# Substitutions in a nanobody designed against a UPF0033 domain-containing protein

The target is a UPF0033 domain-containing protein from Gammaproteobacteria.

Target sequence: MKIDAIGLICPEPIMLLHKAIHESDSGQIIELIATDPAAKKDVEKFCEFLCHQLISFEKKDDQLIFRIKKK

Starting nanobody, numbered sequentially along the chain: QVQLQESGGGLVQAGGSLRLTCALSERSSNILALGWFRQPPGKEREFVASLAEILGIKHYTDSVKGRFTISRDNAENTLYLQMNSLKTEDTAVYYCAAGQLVRGRRPYIETYWGQGTQVTVSS

Predicted structure:
């Protein structure tokens, strides 16, 4: 599942991620694309607090690309 | 900035129960999630349970599912962790935590922690 959060600012990218995680099954991988500089720290805190795994983080140009595994 | 104060820890025999309480200071506006973490002796702090405020969704680590219940009291601004069927491996310092949105020109999410309360489960 892919989430387009380009142009969205905190807390909106996290709200989209939370909804997608809630609608997913354990072990599923969600890809989030964001442009808000705060998104890296916000996603890290989200995964810690809601017991999900941040598998990878990649920065391409101005886009932050996250892959999260629902635990 | 929200402040958190845990209480309710103590010594209990295996199979027993405890209820942890976390009092939040003042109105806790912009709280996105509340949670309980624990640090067992000689180990790193680990996730126990969380409550996401917006959707009301609860998460539990596998080892406490069916035994622990996270809940909150809206009127008292208090978070609880009801711990039943306690095991010796539940022995740890338990921390209350909050994820709070810090508004401003560049909003971000910050985590705030309580001081911890000791739970010791004897066999």
């Amino acid at each position: 599942m892919k989430i387009d959060a380009i142009g969205l600012i905190c807390p909106e990218p996290i709200m989209l991620l939370h909804k997608a995680i809630h609608e997913s099954d354990s072990g599923q991988i969600i890809e989030l694309i964001a442009t808000d500089p705060a998104a890296k720290k916000d996603v890290e805190k989200f995964c810690e607090f809601l017991c999900h795994q941040l598998i990878s983080f990649e920065k391409k140009d101005d886009q932050l690309i996250f892959r999260i595994k629902k635990k | 900035q929200v402040q958190l104060q845990e209480s309710g820890g103590g010594l209990v025999q295996a199979g027993g129960s405890l209820r942890l309480t976390c009092a939040l200071s003042e109105r806790s506006s912009n709280i996105l999630a509340l949670g309980w973490f624990r640090q067992p002796p000689g180990k790193e702090r680990e996730f126990v349970a969380s409550l996401a405020e917006i959707l009301g969704i609860k998460h539990y680590t596998d080892s406490v599912k069916g035994r622990f219940t996270i809940s909150r009291d809206n009127a008292e601004n208090t978070l609880y962790l009801q711990m039943n069927s306690l095991k010796t491996e539940d022995t740890a310092v338990y921390y209350c935590a909050a994820g709070q949105l810090v508004r401003g020109r560049r909003p971000y999410i910050e985590t705030y922690w309580g001081q911890g309360t000791q739970v010791t489960v004897s066999s």

All structures and outcomes described here are computed predictions, and none has been tested experimentally.

## p.Tyr108Ile

If the binder takes on p.Tyr108Ile, its engagement with the target will likely be impaired relative to the starting design, our first reference. Tyr108 in CDR3 only grazes the target's Cys10, Ala38 and Asp42, yet the variant cannot be placed reliably. Such marginal contacts do not explain the loss; perhaps a β-branched residue suits the loop poorly.

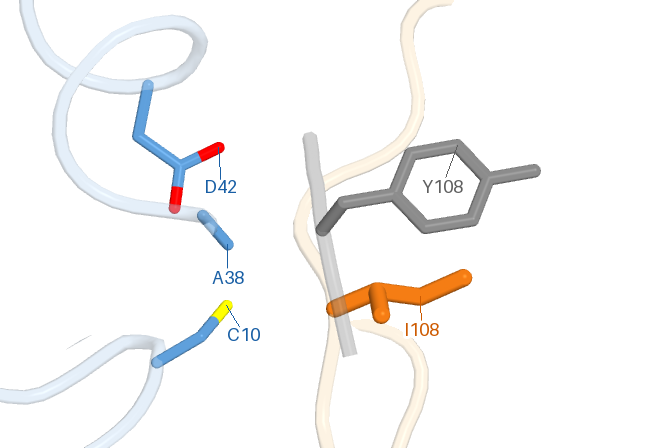
The p.Tyr108Ile site near target Cys10, Ala38 and Asp42, with the old side chain gray, the new one orange and target residues blue. These views use one predicted model apiece and draw its polar contacts as dashes; the description keeps to bonds found in a majority of the models.

## p.Pro107Asn and p.Tyr108Arg

Together, p.Pro107Asn and p.Tyr108Arg have essentially no predicted effect on binding. Asn107 keeps the proline's contact with target Cys10 and adds a hydrogen bond to its backbone. Arg108 remains peripheral, brushing the target's Cys10 and Asp42 without forming a salt bridge. Neither ring seems indispensable, but the pair brings no net gain and is not kept.

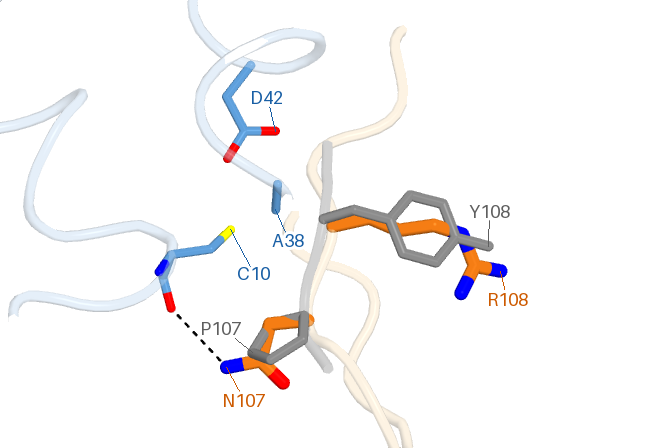
The p.Pro107Asn and p.Tyr108Arg substitutions beside target Cys10, Ala38 and Asp42.

## p.Ala97Arg, p.Arg106Ile and p.Ile109Leu

Introducing p.Ala97Arg, p.Arg106Ile and p.Ile109Leu into CDR3 lowers the predicted affinity and leaves the binding mode uncertain. In the reference, Ala97 lies against target Phe49, while Arg106 hardly reaches target Pro37. Ile109 rests on the target's Cys10, Ile14 and Asp42, with a backbone hydrogen bond to Asp42. A long, charged arginine may not fit where a methyl group meets Phe49, though the three effects cannot be separated.

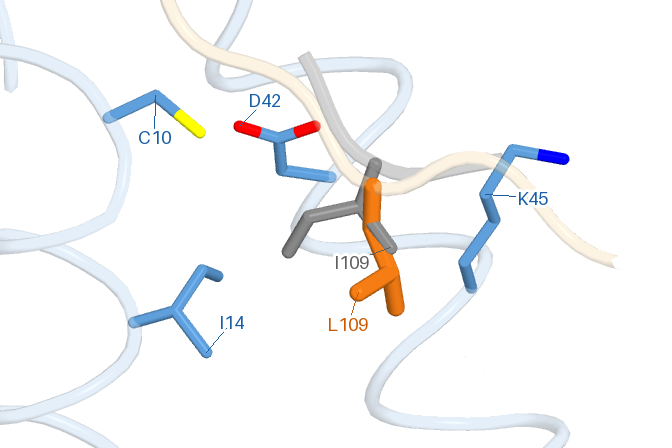
The p.Ile109Leu substitution near target Cys10, Ile14, Asp42 and Lys45, with the variant overlaid on the reference pose.

## p.Leu55Asn

With p.Leu55Asn, the binder's engagement with the target will likely be preserved. Leu55 in CDR2 leans on target His18, and the asparagine maintains that contact while adding a hydrogen bond. Histidine can accommodate both nonpolar and polar partners, so this may be an even trade. The reference keeps its leucine.

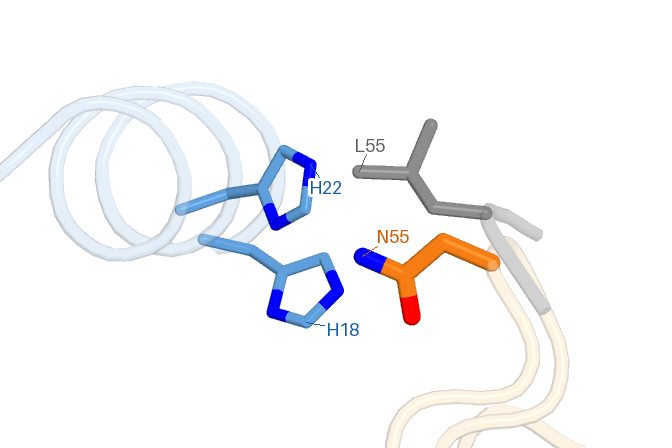
The p.Leu55Asn substitution beside target His18 and His22.

## p.Ala97Met and p.Ile109Phe

The combination of p.Ala97Met and p.Ile109Phe is predicted to be unfavorable, and no dependable complex emerges. Both CDR3 positions stay hydrophobic but grow, Ala97 where it faces target Phe49 and Ile109 where it meets target Cys10, Ile14 and Asp42. I suspect that at least one site has little spare room.

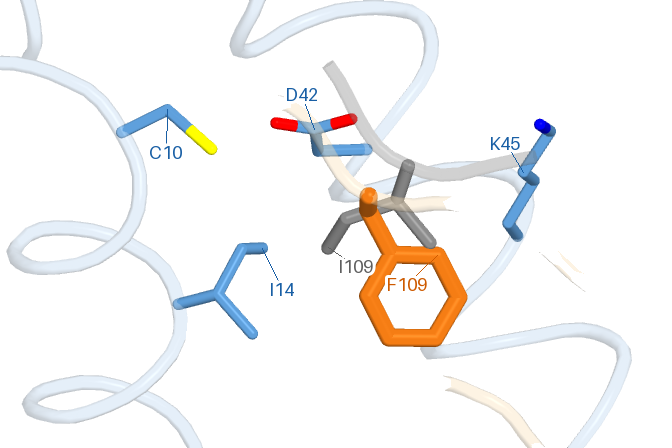
The p.Ile109Phe site with target Cys10, Ile14, Asp42 and Lys45.

## p.Ala33Trp, p.His59Ser and p.Pro107Phe

Bringing in p.Ala33Trp, p.His59Ser and p.Pro107Phe reduces the modelled affinity. The original residues, one in each CDR, contact the target's Phe49, Leu50 and Cys10, respectively. The variant has no trustworthy placement, so we cannot tell whether the trouble is an added aromatic ring or the loss of the histidine's surface against Leu50.

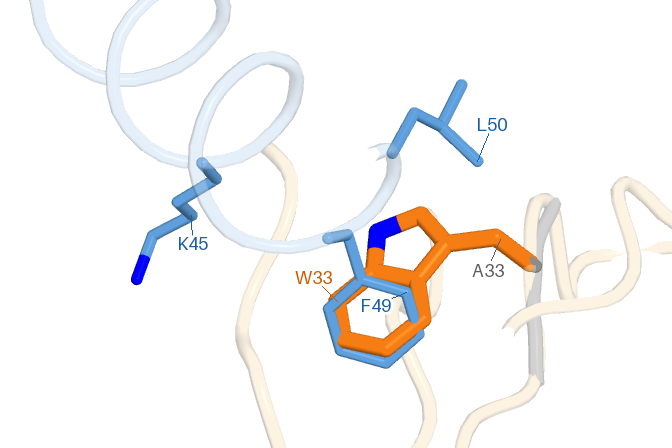
The p.Ala33Trp substitution near target Lys45, Phe49 and Leu50, with the variant superposed on the reference pose.

## p.Leu55Phe, p.Gly99Lys and p.Ile109Leu

If the binder acquires p.Leu55Phe, p.Gly99Lys and p.Ile109Leu, binding will likely be weakened. Its position on the target becomes uncertain. In the reference, Leu55 touches target His18, Gly99 skims target Phe49, and Ile109 holds CDR3 against target Cys10, Ile14 and Asp42. Lysine may bring unwelcome bulk and charge beside Phe49. However, Leu109 appears in a second weaker variant here and could also contribute.

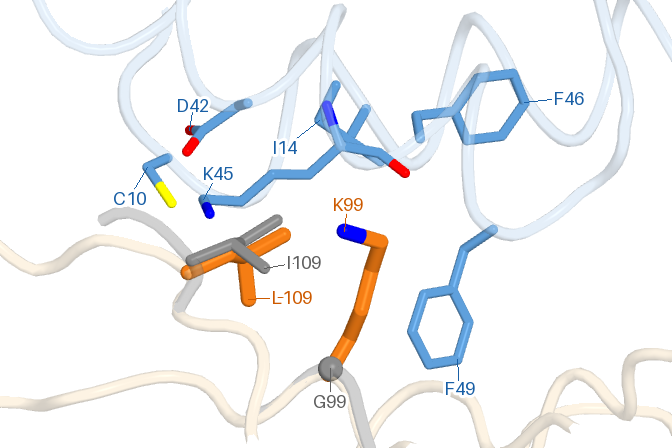
The p.Ile109Leu and p.Gly99Lys substitutions near target Cys10, Asp42, Lys45 and Phe49, with the variant overlaid on the reference pose.

## p.His59Thr, p.Ala97Phe and p.Glu110Trp

For this target, p.His59Thr, p.Ala97Phe and p.Glu110Trp are collectively unfavorable in the prediction, which yields no convincing complex. They shorten the residue lying on target Leu50, enlarge the one facing target Phe49, and remove the charge that pairs with target Lys45. Any of these could be costly. The starting design remains the reference.

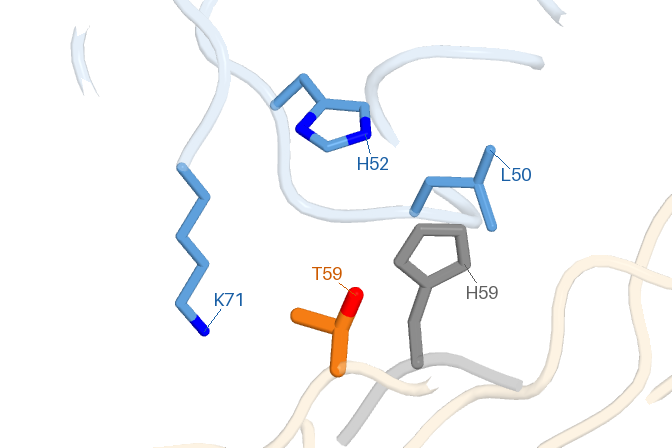
The p.His59Thr site with target Leu50, His52 and Lys71.

## p.Ala33Tyr, p.Ser50Gly and p.Ala52Asn

Introducing p.Ala33Tyr, p.Ser50Gly and p.Ala52Asn raises the binder's predicted affinity. Ala33 in CDR1 contacts only target Phe49, whereas Tyr33 spreads across the target's His18, Phe46, Phe49 and Leu50 and hydrogen-bonds to His18. In CDR2, Asn52 turns a glancing approach to His18 into close contact and a hydrogen bond. Gly50 gives up the serine's bond to the target's Phe49 backbone.

Tyrosine plausibly suits this hydrophobic patch with a polar edge, and glycine may make room for it, but no single substitution can claim the gain. All three enter the new reference.

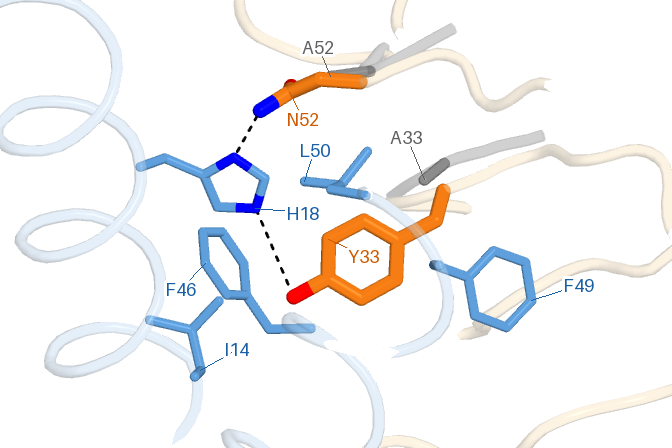
The p.Ala33Tyr and p.Ala52Asn substitutions among target Ile14, His18, Phe46, Phe49 and Leu50.

## p.His59Gly and p.Glu110Tyr

Should the binder take on p.His59Gly and p.Glu110Tyr, its engagement will likely be severely impaired. No reliable arrangement is found. Glycine removes the side chain covering target Leu50, and tyrosine cannot reproduce the glutamate's salt bridge with target Lys45. Both contacts may matter, although neither position is varied alone.

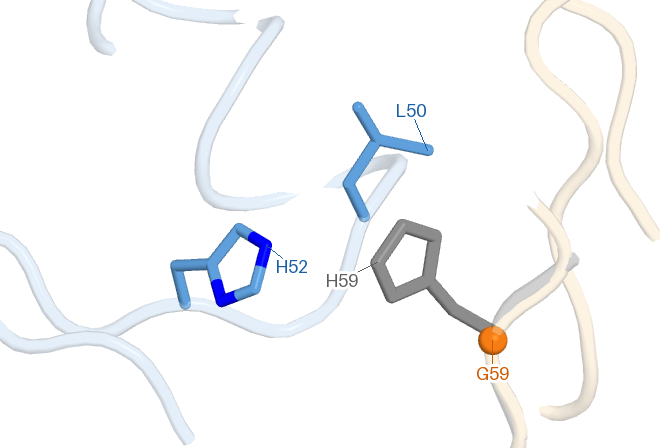
The p.His59Gly site near target Leu50 and His52, with the variant superposed on the reference pose.

## p.Leu101Val

The p.Leu101Val substitution is predicted to be about neutral. Leucine and valine at this CDR3 position both rest against target Pro11, suggesting that the shorter aliphatic side chain is enough for this nonpolar contact. The reference retains Leu101.

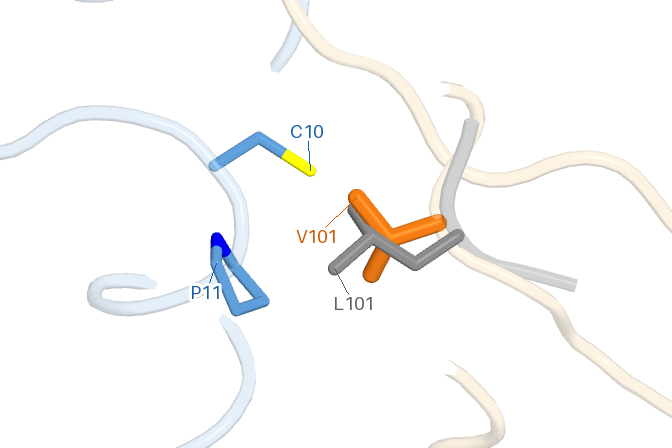
The p.Leu101Val substitution beside target Cys10 and Pro11.

## p.Leu34Tyr and p.Pro107Tyr

Adding p.Leu34Tyr and p.Pro107Tyr lowers the expected affinity, with no credible docking arrangement. Leu34 in CDR1 scarcely touches target Phe49, and this position usually points into the nanobody core, where tyrosine could disturb the fold. Pro107 sits against target Cys10. Since asparagine is tolerated there and both aromatics occur in weaker variants, bulk may be a problem, though neither aromatic is tested alone.

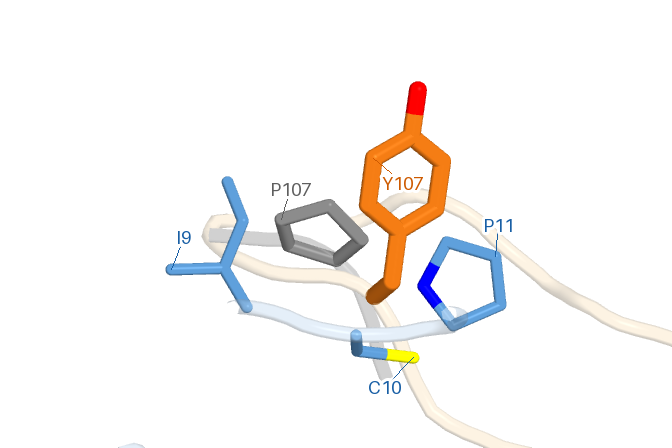
The p.Pro107Tyr site with target Ile9, Cys10 and Pro11.

## p.Ile54Leu and p.Leu55Asn

If the binder takes on p.Ile54Leu and p.Leu55Asn, its engagement will likely be greatly enhanced. Ile54 in CDR2 contacts target Met15, while Leu54 reaches both Met15 and His18. Asn55 leaves His18 and only brushes target His22. Farther away, the binder's Ile109 gains contact with target Lys45, and its Thr111 hydrogen-bonds to that lysine.

Leucine branches farther from the backbone, which may help it span the helix surface and settle the whole interface. Asn55 alone is neutral in the starting design, which points toward Leu54 or the pairing, but the background now differs. Both are carried into the reference.

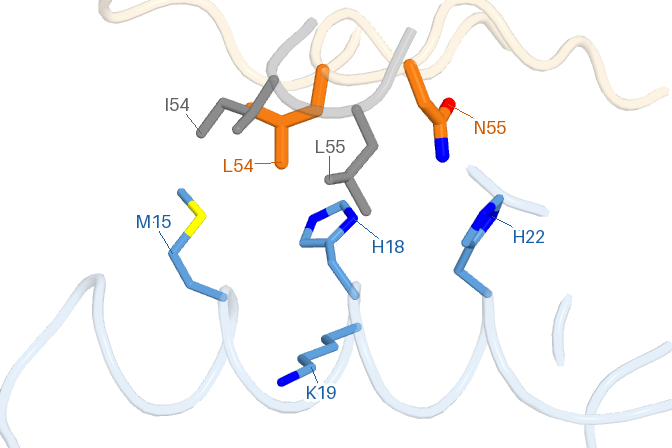
The p.Ile54Leu and p.Leu55Asn substitutions along target Met15, His18, Lys19 and His22.

## p.Gly99Tyr

The predicted effect of p.Gly99Tyr is strongly unfavorable. Gly99 in CDR3 makes only faint contact with target Phe49, and with tyrosine the binder loses any well-defined placement. The likely explanation is that the gap here is too small for an aromatic ring, especially with the binder's Tyr33 already on Phe49.

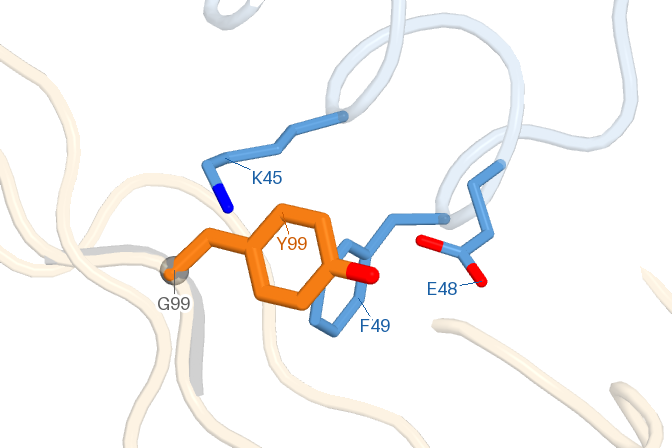
The p.Gly99Tyr substitution near target Lys45, Glu48 and Phe49, with the variant overlaid on the reference pose.

## p.Tyr33Ala and p.Gly99Tyr

Introducing p.Tyr33Ala together with p.Gly99Tyr sharply lowers the predicted affinity relative to the reference. In that design, Tyr33 covers the target's Lys45, Phe46, Phe49 and Leu50; alanine retains only Phe49. Tyr99 now finds a place against Lys45, Phe46 and Phe49 and hydrogen-bonds to the target's Asp42 backbone, suggesting that the two tyrosines compete for space.

Elsewhere, the binder loses the hydrogen bond from Asn52 to target His18, the contact of Pro107 with target Cys10, and the backbone bond from Ile109 to target Asp42. A ring supplied from position 99 seems to displace its neighbors, and the reference stands.

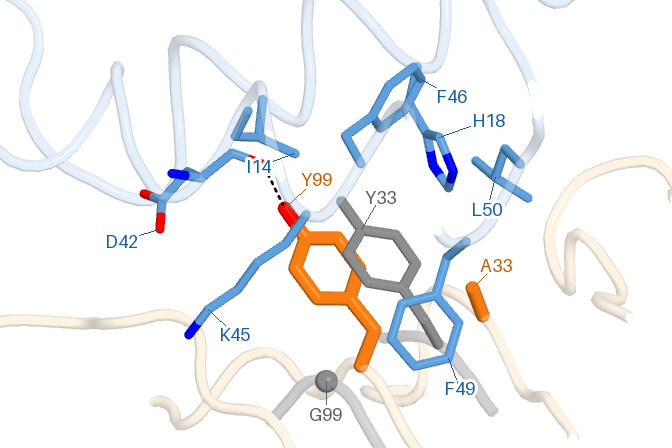
The p.Tyr33Ala and p.Gly99Tyr substitutions among target His18, Asp42, Lys45, Phe46, Phe49 and Leu50.

## p.Gly99Ala

With p.Gly99Ala, engagement with the target will likely be enhanced. The added methyl group converts a faint approach to target Phe49 into direct packing, apparently filling a gap too small for tyrosine. The binder's Tyr33 leaves target Lys45 and regains its contact and hydrogen bond with target His18. Framework Lys65 comes near target Lys71, a potential repulsion that does not cancel the gain. Ala99 is kept.

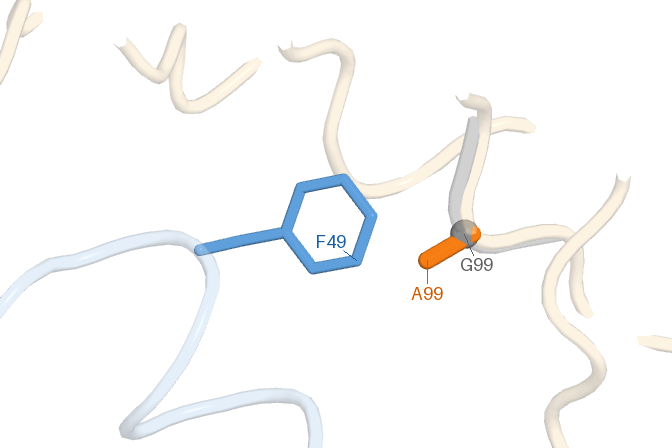
The p.Gly99Ala substitution beside target Phe49.

## The final design and what the target asks of a binder

The best design carries p.Ala33Tyr, p.Ser50Gly, p.Ala52Asn, p.Ile54Leu, p.Leu55Asn and p.Gly99Ala. It is predicted to bind far better than the starting nanobody, with a confidently modelled interface.

Final sequence: QVQLQESGGGLVQAGGSLRLTCALSERSSNILYLGWFRQPPGKEREFVAGLNELNGIKHYTDSVKGRFTISRDNAENTLYLQMNSLKTEDTAVYYCAAAQLVRGRRPYIETYWGQGTQVTVSS

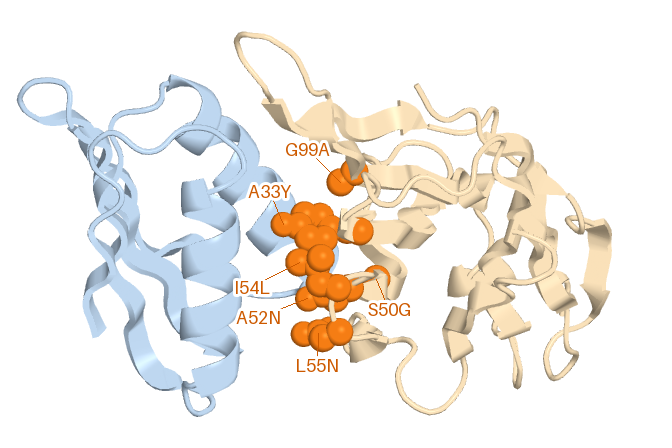
The final complex, with the target pale blue, the binder pale orange and side chains that differ from the start shown as orange spheres.

The predictions favor a binder that closely surrounds target Phe49, using framework Phe37 and Phe47, Tyr33, Thr111 and small alanines at 97 and 99. Tyr33, introduced with Gly50 and Asn52, links that patch to target His18. Leu54, with Asn55 beside it, extends the contact to target Met15.

Around this center, the models favor keeping the binder's His59 against target Leu50 and Cys51, and its Ile109 against target Cys10, Asp42 and Lys45. A medium aliphatic residue at 101 serves target Pro11, and proline or asparagine at 107 meets target Cys10. The target's lysines find acidic partners, Lys45 in binder Glu110 and Lys71 in binder Asp62.

The predictions argue most directly against tyrosine at 99 and isoleucine at 108. Enlarging Ala97, placing an aromatic at 107, or replacing His59, Ile109 or Glu110 also looks risky, although that evidence comes only from combined substitutions.